# Redesigning a minibinder for an AB hydrolase-1 domain-containing protein

The target is an AB hydrolase-1 domain-containing protein from Cystobacterineae, or possibly one domain of it.

Target sequence: MGHSLGGRVSLAASLLFPAEVAHVTLLDITPSPVPVNLSESGMVLNILLQAPDTAPSRKEMRADLMGHGLSVGLADWLVMNLVSLPDGGVRWRFERQGLAALHERVNGTDLWAAVERPGAKVRCIRGGRARYVTDADVARMEKAGCPVATLPEAGHFVHVDAPQALLQWLRTGG

Starting binder: GEEEYGRVSVTDEDGENISVTPTRESPNRFSATITIGGESFRIMEFRPKSDDEETFERFEEFFILFNFLLAVALLNR

Predicted complex (target, then binder):
């Protein structure tokens, strides 16, 4: 599920490595550039960047993340991305600065070429009450052979607003 | 083998479990599967055909960002 910025990551990967990305599903998100500095993911990344490079334990790293305002669930998920050091401490599995740079680059990039390229395997579902995927976006996607479903009663969080319709759509597109 | 990259699992107000399982199923296959209502659907798949380690590292960066964004969308609500 490529909800919001996740779908844009898959589009960006498909543009850079078109033979290696099989399918992209866009969940209420546009291929056009999106602002990142006020996004929820941008705020979470900022907290992640402020966290220490290492900690004596997962518990201490989790406490640091929660002390900066992350929810319990997200903090618990993030600390699963720690690896053990020989001294018994932990460090991050990935380069946090590289992750943040990729996030900014993906969101600042016009990704319409990834939808419009020959052989693209992209599909989209949008909320009928949401405004992130415009009618102009839908027309452009459909002209490119990218099917777009609209859930008329759903807002931006289609998996919350219309989970059964989303499930049925996933089953048919399968 | 398989490597999981931080499974995301939530239970909504109605008791419905929604989970996303990002997996490196083999050296050449990265995937993410969403499970809703006991049914599973593949939502992303990378299948590098023949590549060096540098190319696999770049795919892993995209895969990690993808999983991070899903975790934010599902868990920070």
């Amino acid at each position: 599920m490529g909800h919001s910025l996740g779908g844009r990551v898959s589009l960006a990967a498909s543009l850079l490595f078109p033979a290696e990305v099989a399918h992209v599903t866009l969940l209420d998100i546009t291929p056009s550039p999106v602002p990142v500095n006020l996004s929820e993911s941008g705020m979470v990344l900022n907290i992640l960047l402020q966290a220490p490079d290492t900690a004596p334990s997962r518990k201490e790293m989790r406490a640091d993340l929660m002390g900066h305002g992350l929810s319990v669930g997200l903090a618990d998920w993030l600390v699963m991305n720690l690896v053990s050091l020989p001294d018994g401490g932990v460090r991050w599995r990935f380069e946090r600065q590289g992750l943040a740079a990729l996030h900014e680059r993906v969101n600042g990039t016009d990704l319409w070429a990834a939808v419009e390229r020959p052989g693209a395997k992209v599909r989209c579902i949008r909320g009928g009450r949401a405004r992130y995927v415009t009618d102009a976006d839908v027309a452009r996607m459909e002209k490119a052979g990218c099917p777009v479903a609209t859930l008329p009663e759903a807002g931006h969080f289609v998996h919350v607003d219309a989970p059964q319709a989303l499930l049925q759509w996933l089953r048919t597109g399968g | 083998g398989e490597e999981e990259y931080g499974r995301v699992s939530v239970t909504d107000e109605d008791g419905e479990n929604i989970s996303v399982t990002p997996t490196r199923e083999s050296p050449n296959r990265f995937s993410a599967t969403i499970t809703i209502g006991g049914e599973s659907f593949r939502i992303m798949e990378f299948r590098p055909k023949s590549d060096d380690e540098e190319t696999f590292e770049r795919f892993e960066e995209f895969f990690i960002l993808f999983n991070f964004l899903l975790a934010v969308a599902l868990l920070n609500r």

All structures here are predicted, and every judgment of binding is computed from their interfaces rather than measured.

## The fourth strand and neighbouring surfaces

Assuming the binder acquires F41R/I64E, the complex is predicted to be far less stable than with the starting design, the initial baseline. Binder F41, on the fourth strand, lies against target L167, L170 and R171, while I64, on the binder's helix, meets target F94. The variant cannot be placed reliably. Arginine may repel target R171, and glutamate may bury a charge, but the two effects cannot be separated.

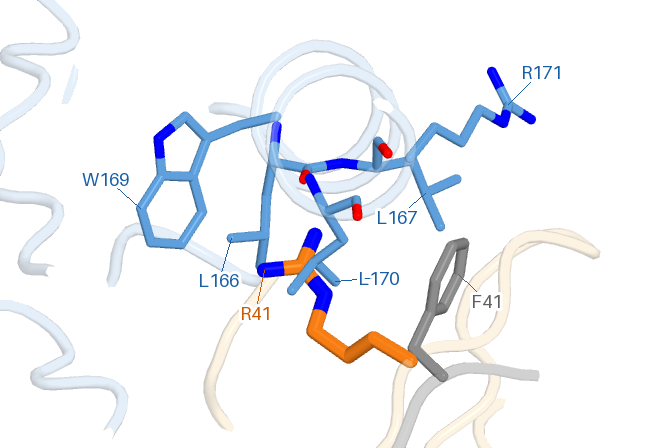
F41R laid onto the earlier pose near target L167, L170 and R171, with the old side chain gray, the new one orange and target residues blue. The close-ups each come from a single predicted structure, whose polar contacts are dashed; a bond that most other predictions lack is treated as absent in the text.

With V8L/R47H, the binder's predicted hold on the target loosens. Leucine on the first strand still touches target W77, and histidine on the fourth keeps the backbone hydrogen bond to target E20. Other contacts shift, including the loss of binder F68 from target W77, but the changed residues themselves offer no clear explanation.

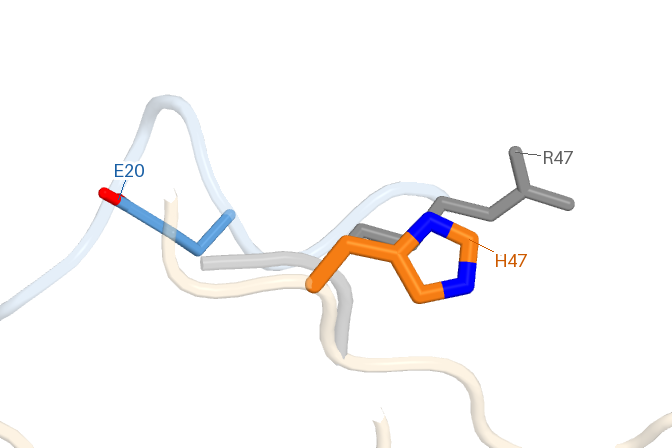
R47H beside target E20.

According to the prediction, the I36K/E45N variant binds far worse than the baseline. Binder I36, on the third strand, rests on target L167, and the backbone of binder E45 pairs with target A22. No dependable arrangement emerges for the variant. Lysine is plausibly a poor partner for a leucine surface, and asparagine generally favors strands less than glutamate does.

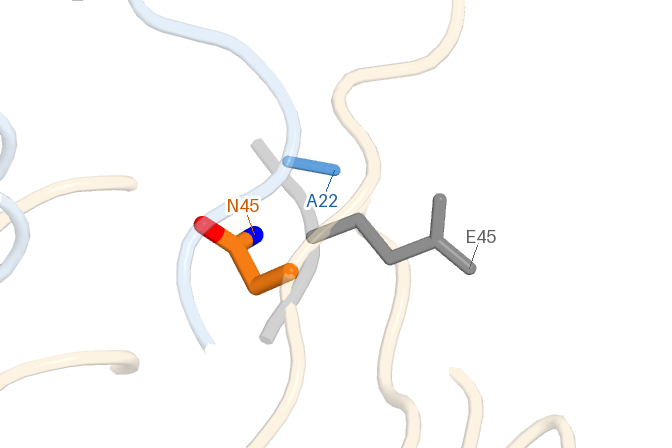
E45N superimposed on the earlier pose beside target A22.

Against the baseline, F41E/F66Y likely wins on predicted binding. Binder E41 keeps the contacts with target L167, L170 and R171 and adds a salt bridge to that arginine, showing how glutamate can offer both a nonpolar stem and a charged tip. On the helix, Y66 stays against target G6 and exchanges target M1 for V9. Either change could supply the gain, and both enter the new baseline.

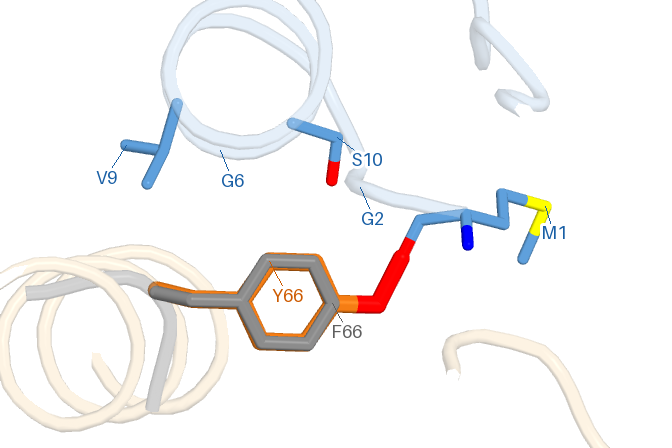
F66Y among target M1, G6 and V9.

If the binder acquires Y5I/E41F, the complex is expected to be less stable. On the first strand, isoleucine loses the contact that Y5 makes with target R93. Phenylalanine at binder position 41 has the same neighbours as glutamate but cannot form the salt bridge. This is consistent with a preference for glutamate, although the lost tyrosine contact could also account for it.

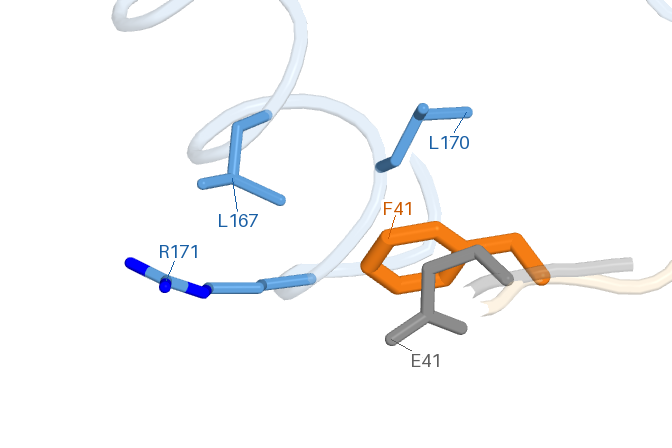
E41F beside target L167, L170 and R171.

With R7K/P48K, the modelled hold loosens greatly. Position 7 on the binder's first strand only grazes target W77 before and after, as loop position 48 does target E20. Such marginal contacts do not explain the decline. Binder F46, however, withdraws from target S10, A13 and V21, suggesting an indirect disturbance at the end of the fourth strand.

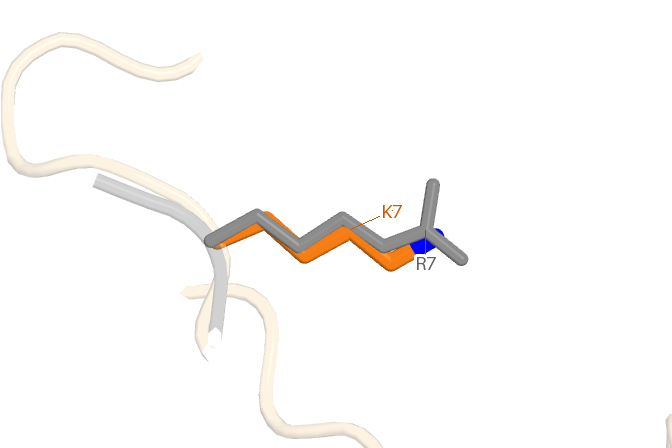
R7K, with no target residue close enough to be drawn.

The I43R/T55I variant is predicted to bind far worse than the baseline. Binder I43, on the fourth strand, sits against target L170, whereas helix residue T55 only brushes target F17. The variant has no reliable bound position. Forcing a charged arginine into a nonpolar contact seems the likelier cause, though neither change is tested alone.

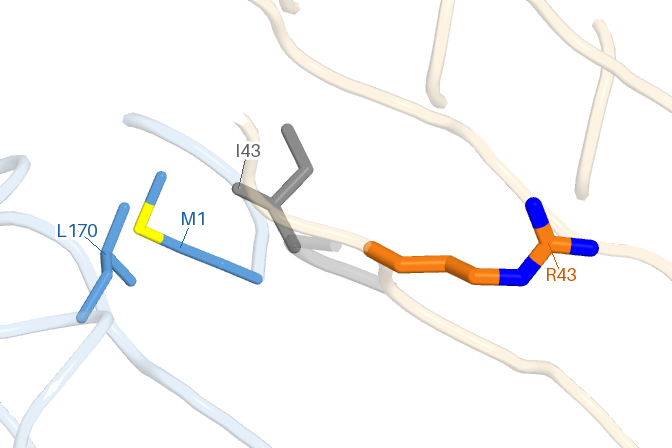
I43R overlaid on the earlier pose near target M1 and L170.

## The helix face and the sheet edge

Against the baseline, E41Y/L65V likely loses on computed binding. Binder Y41 replaces the salt bridge to target R171 with a hydrogen bond and leaves target L170. On the helix, V65 keeps target V9, L99 and L102 but no longer reaches target H103. Valine is shorter than leucine and less suited to helices, so both sites may contribute.

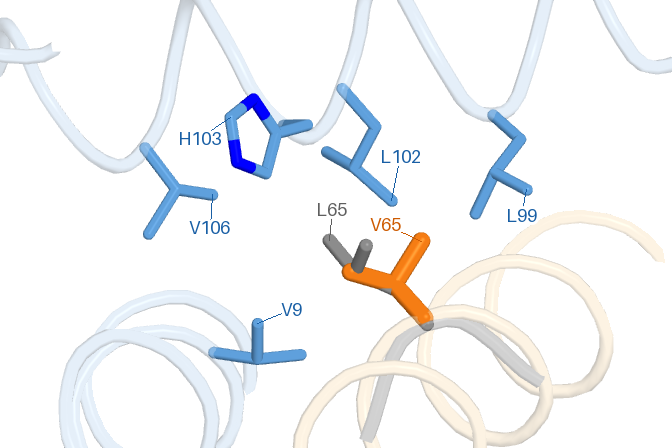
L65V among target V9, L99, L102 and H103.

Assuming the binder takes on E39Y/F59G, the modelled complex is less stable. On the fourth strand, Y39 trades a salt bridge with target R171 for added contact with target L167 and L170, including a hydrogen bond to the latter's backbone. Binder E41 meanwhile loses target L167 and R171. Glycine removes the helix ring that lies against target F17 and E20, and may also weaken the helix itself.

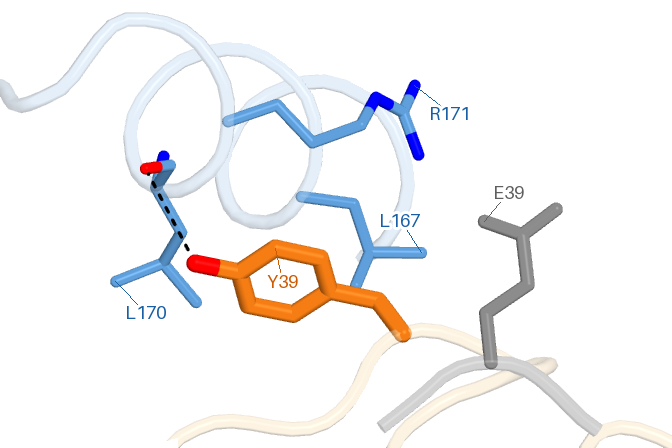
E39Y beside target L167, L170 and R171.

With E41Q/F68L, the predicted hold is essentially unchanged, and the baseline stays. Binder Q41 still touches target L170 and R171, without a salt bridge. Helix residue F68 spans target S41, V44, L45, W77 and L78, of which leucine retains only W77. New contacts, such as binder I64 with target L99, may compensate. Neither the charge nor the ring appears indispensable in this combination.

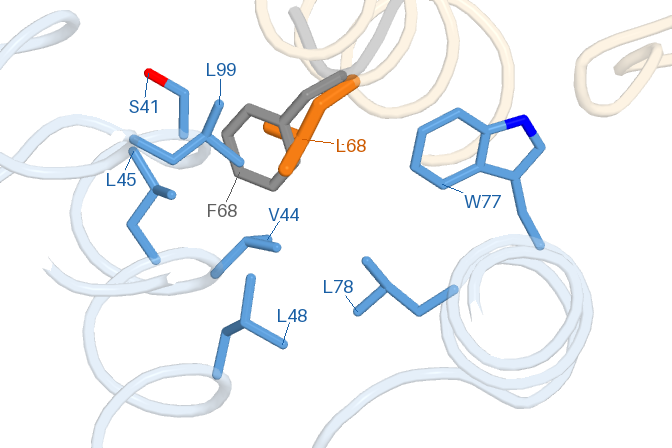
F68L near target V44, L45, W77 and L78.

## The end of the helix and the flanking strands and loops

According to the prediction, Y5R/L75H binds far worse than the baseline. Binder position 5 moves from target R93 to M80. Near the end of the helix, L75 touches target L74 and W77, whereas histidine touches target G73 and L74. The more polar ring may be a poor substitute for leucine against the tryptophan, though the change at position 5 could share the cost.

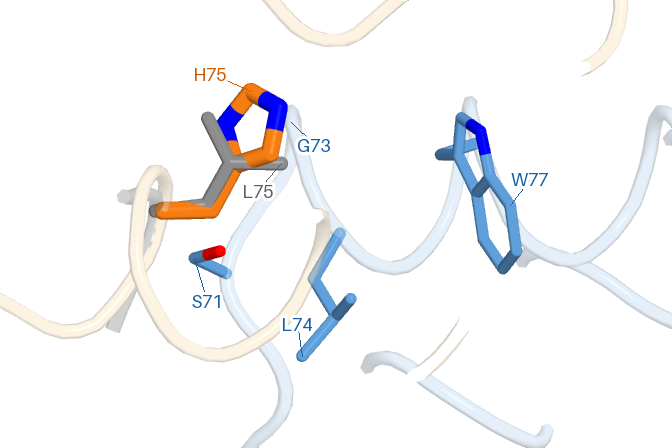
L75H beside target G73, L74 and W77.

Against the baseline, P22L/L70S likely wins on predicted binding by a wide margin. Position 22, on the binder's second strand, makes no persistent target contact in either form. Nor does helix residue L70 in the baseline, and serine only skims target L5.

The gains appear elsewhere: binder I43 pairs its backbone with target T25, while binder R7 and R42 form backbone hydrogen bonds with target W77 and R123, respectively. The binder may settle into a position that allows better strand pairing, but local contacts do not reveal which change is responsible. Both are carried forward.

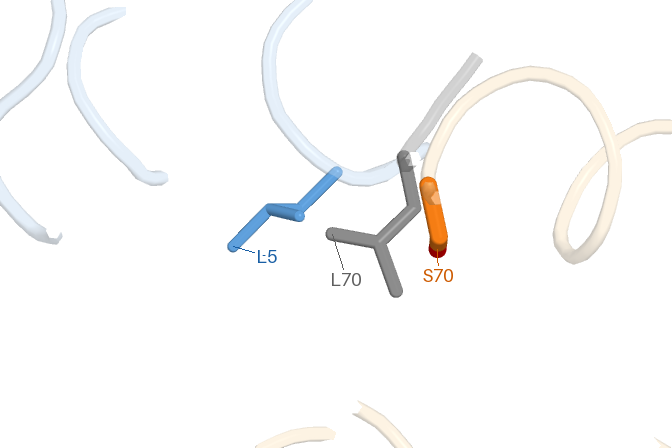
L70S near target L5.

If the binder acquires E45V/L75N, the complex is predicted to be far less stable. Binder V45 preserves backbone pairing with target H23 and adds pairing with A22, although it leaves target V21. Binder N75 loses target W77 and the backbone hydrogen bond with target S71. Both polar replacements of L75 thus give up the tryptophan, which suggests a need for a hydrophobic side chain, though neither is isolated.

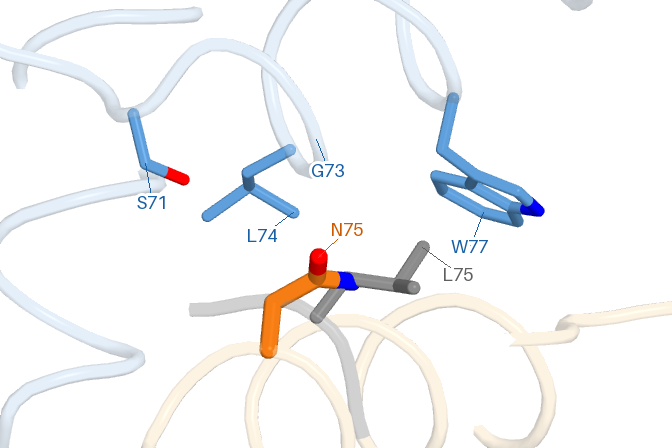
L75N among target S71, G73, L74 and W77.

With E39A/K49E, the computed hold is about the same, so the baseline remains. Alanine gives up the salt bridge from binder position 39 to target R171. Loop residue E49 keeps lysine's backbone hydrogen bond to target P18 and its contacts with P18 and A19. Reliance on the backbone may explain why this position accepts a reversed charge.

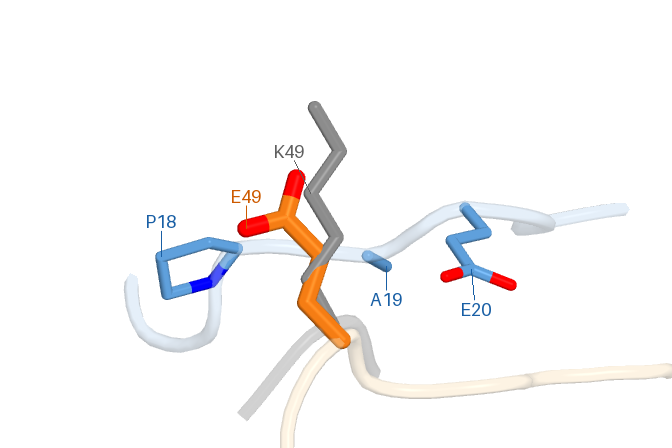
K49E beside target P18, A19 and E20.

The N76G/R77H variant is predicted to bind worse than the baseline. In the binder's tail, glycine loses the hydrogen bond to target E40 and keeps only glancing contact with target E40, S71 and L74. Histidine gives up the arginine's contact with target V160. Weakening both positions together plausibly leaves the tail poorly anchored.

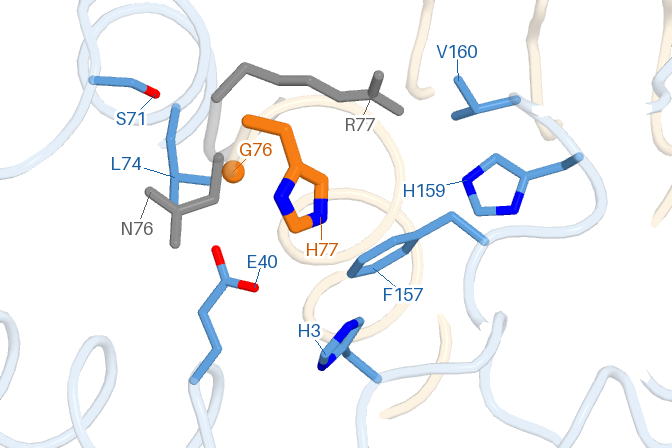
N76G/R77H near target E40, L74 and V160.

Against the baseline, E13K/A73S likely loses heavily on modelled binding. Binder loop position 13 has no lasting target contact with either side chain. Helix residue A73 fits against target L5, whereas serine only grazes target L5, F157 and H159. A hydroxyl may be unwelcome at this nonpolar contact, but distant losses, including the salt bridge from binder R47 to target E20, suggest a wider shift.

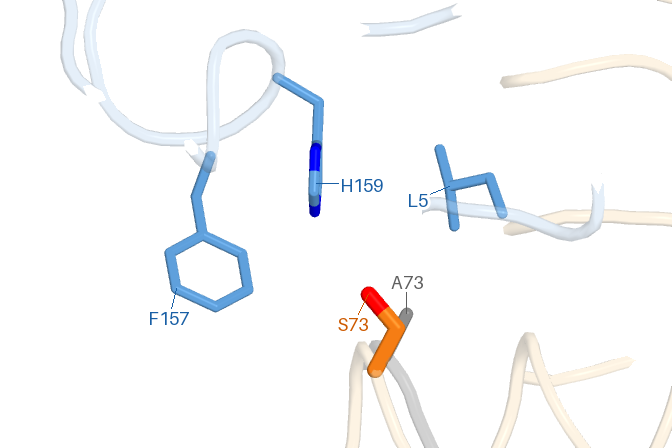
A73S near target L5, F157 and H159.

Assuming the binder acquires P48F/N76G, the complex is expected to be more stable. Loop residue P48 scarcely reaches target P18 and A19, whereas phenylalanine lies against both and against target F17. Binder G76 again loses the hydrogen bond to target E40. Since N76G also appears in a losing variant, the new aromatic contact is the more plausible source of the gain, though it is not tested alone. Both changes join the baseline.

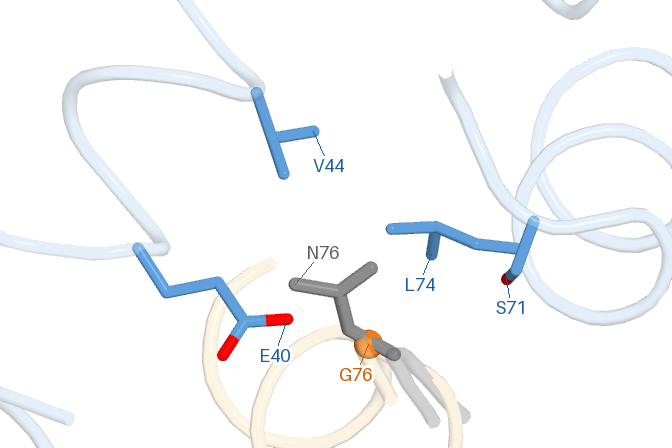
N76G near target E40, V44, S71 and L74.

With V20L/L69Y, the predicted hold loosens. Binder position 20, on the second strand, shifts from target L5 to H3. On the helix, Y69 exchanges target G6 for a broad surface including L5, V9 and S41, and forms hydrogen bonds with target H103 and N107. Yet binder Y66 loses its contact and hydrogen bond with target L5. The larger ring may gain its contacts at a neighbour's expense.

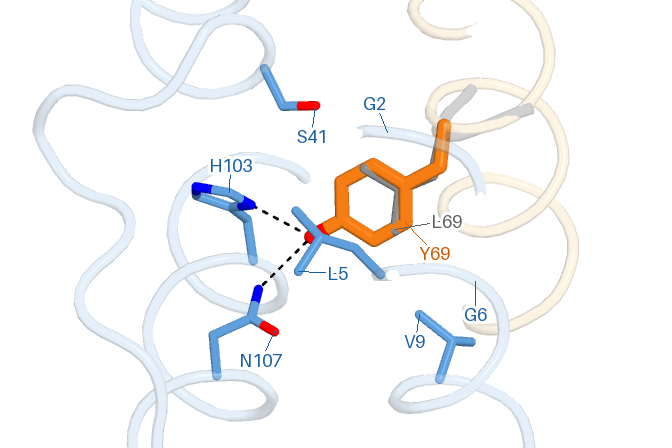
L69Y among target L5, G6, V9, H103 and N107.

## The interface as a whole

The best design overall carries P22L/F41E/P48F/F66Y/L70S/N76G. It has a confidently modelled interface and is predicted to bind far better than the starting design.

Final binder: GEEEYGRVSVTDEDGENISVTLTRESPNRFSATITIGGESERIMEFRFKSDDEETFERFEEFFILYNFLSAVALLGR

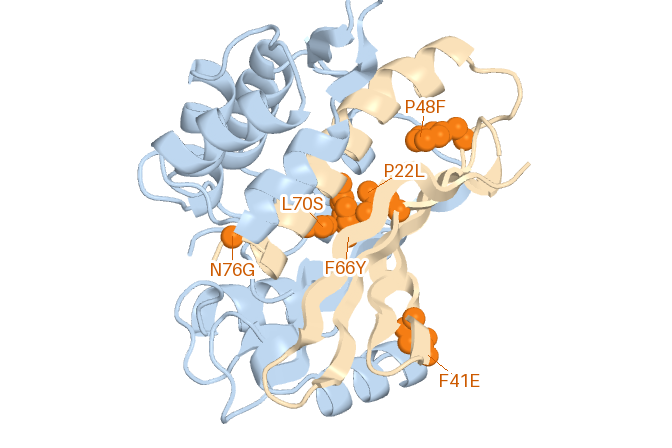
The final complex, with the target pale blue, the binder pale orange and side chains that differ from the start shown as orange spheres.

The predictions favor a binder that combines strand pairing with a largely hydrophobic helix face. The backbones of binder I43, E45 and R47 pair with the target stretch from E20 to T25. Nonpolar I36 and I43 cover target L167 and L170, and glutamate suits binder position 41 beside target R171, although glutamine is tolerated in one combination. Aromatic side chains fit at binder 46, against target A13 and A22, and at 48, against target F17 to A19.

Along the binder's helix, the favored arrangement places bulky nonpolar F62 and L65 against target V9 and L102, Y66 and the small A73 against target L5, and L75 against target W77. Serine at binder 70 is favored together with leucine at 22, apparently indirectly, while positions 39, 49 and 68 allow some latitude.

Because the changes come in pairs, the cautions remain inferences. The predictions discourage charges at binder positions 36, 43 and 64, positive side chains at 41 and 48, and polar replacements at 73 and 75. They also argue against shortening 59 or 65, replacing Y5 or E45, and enlarging 69, even when the larger side chain adds contacts.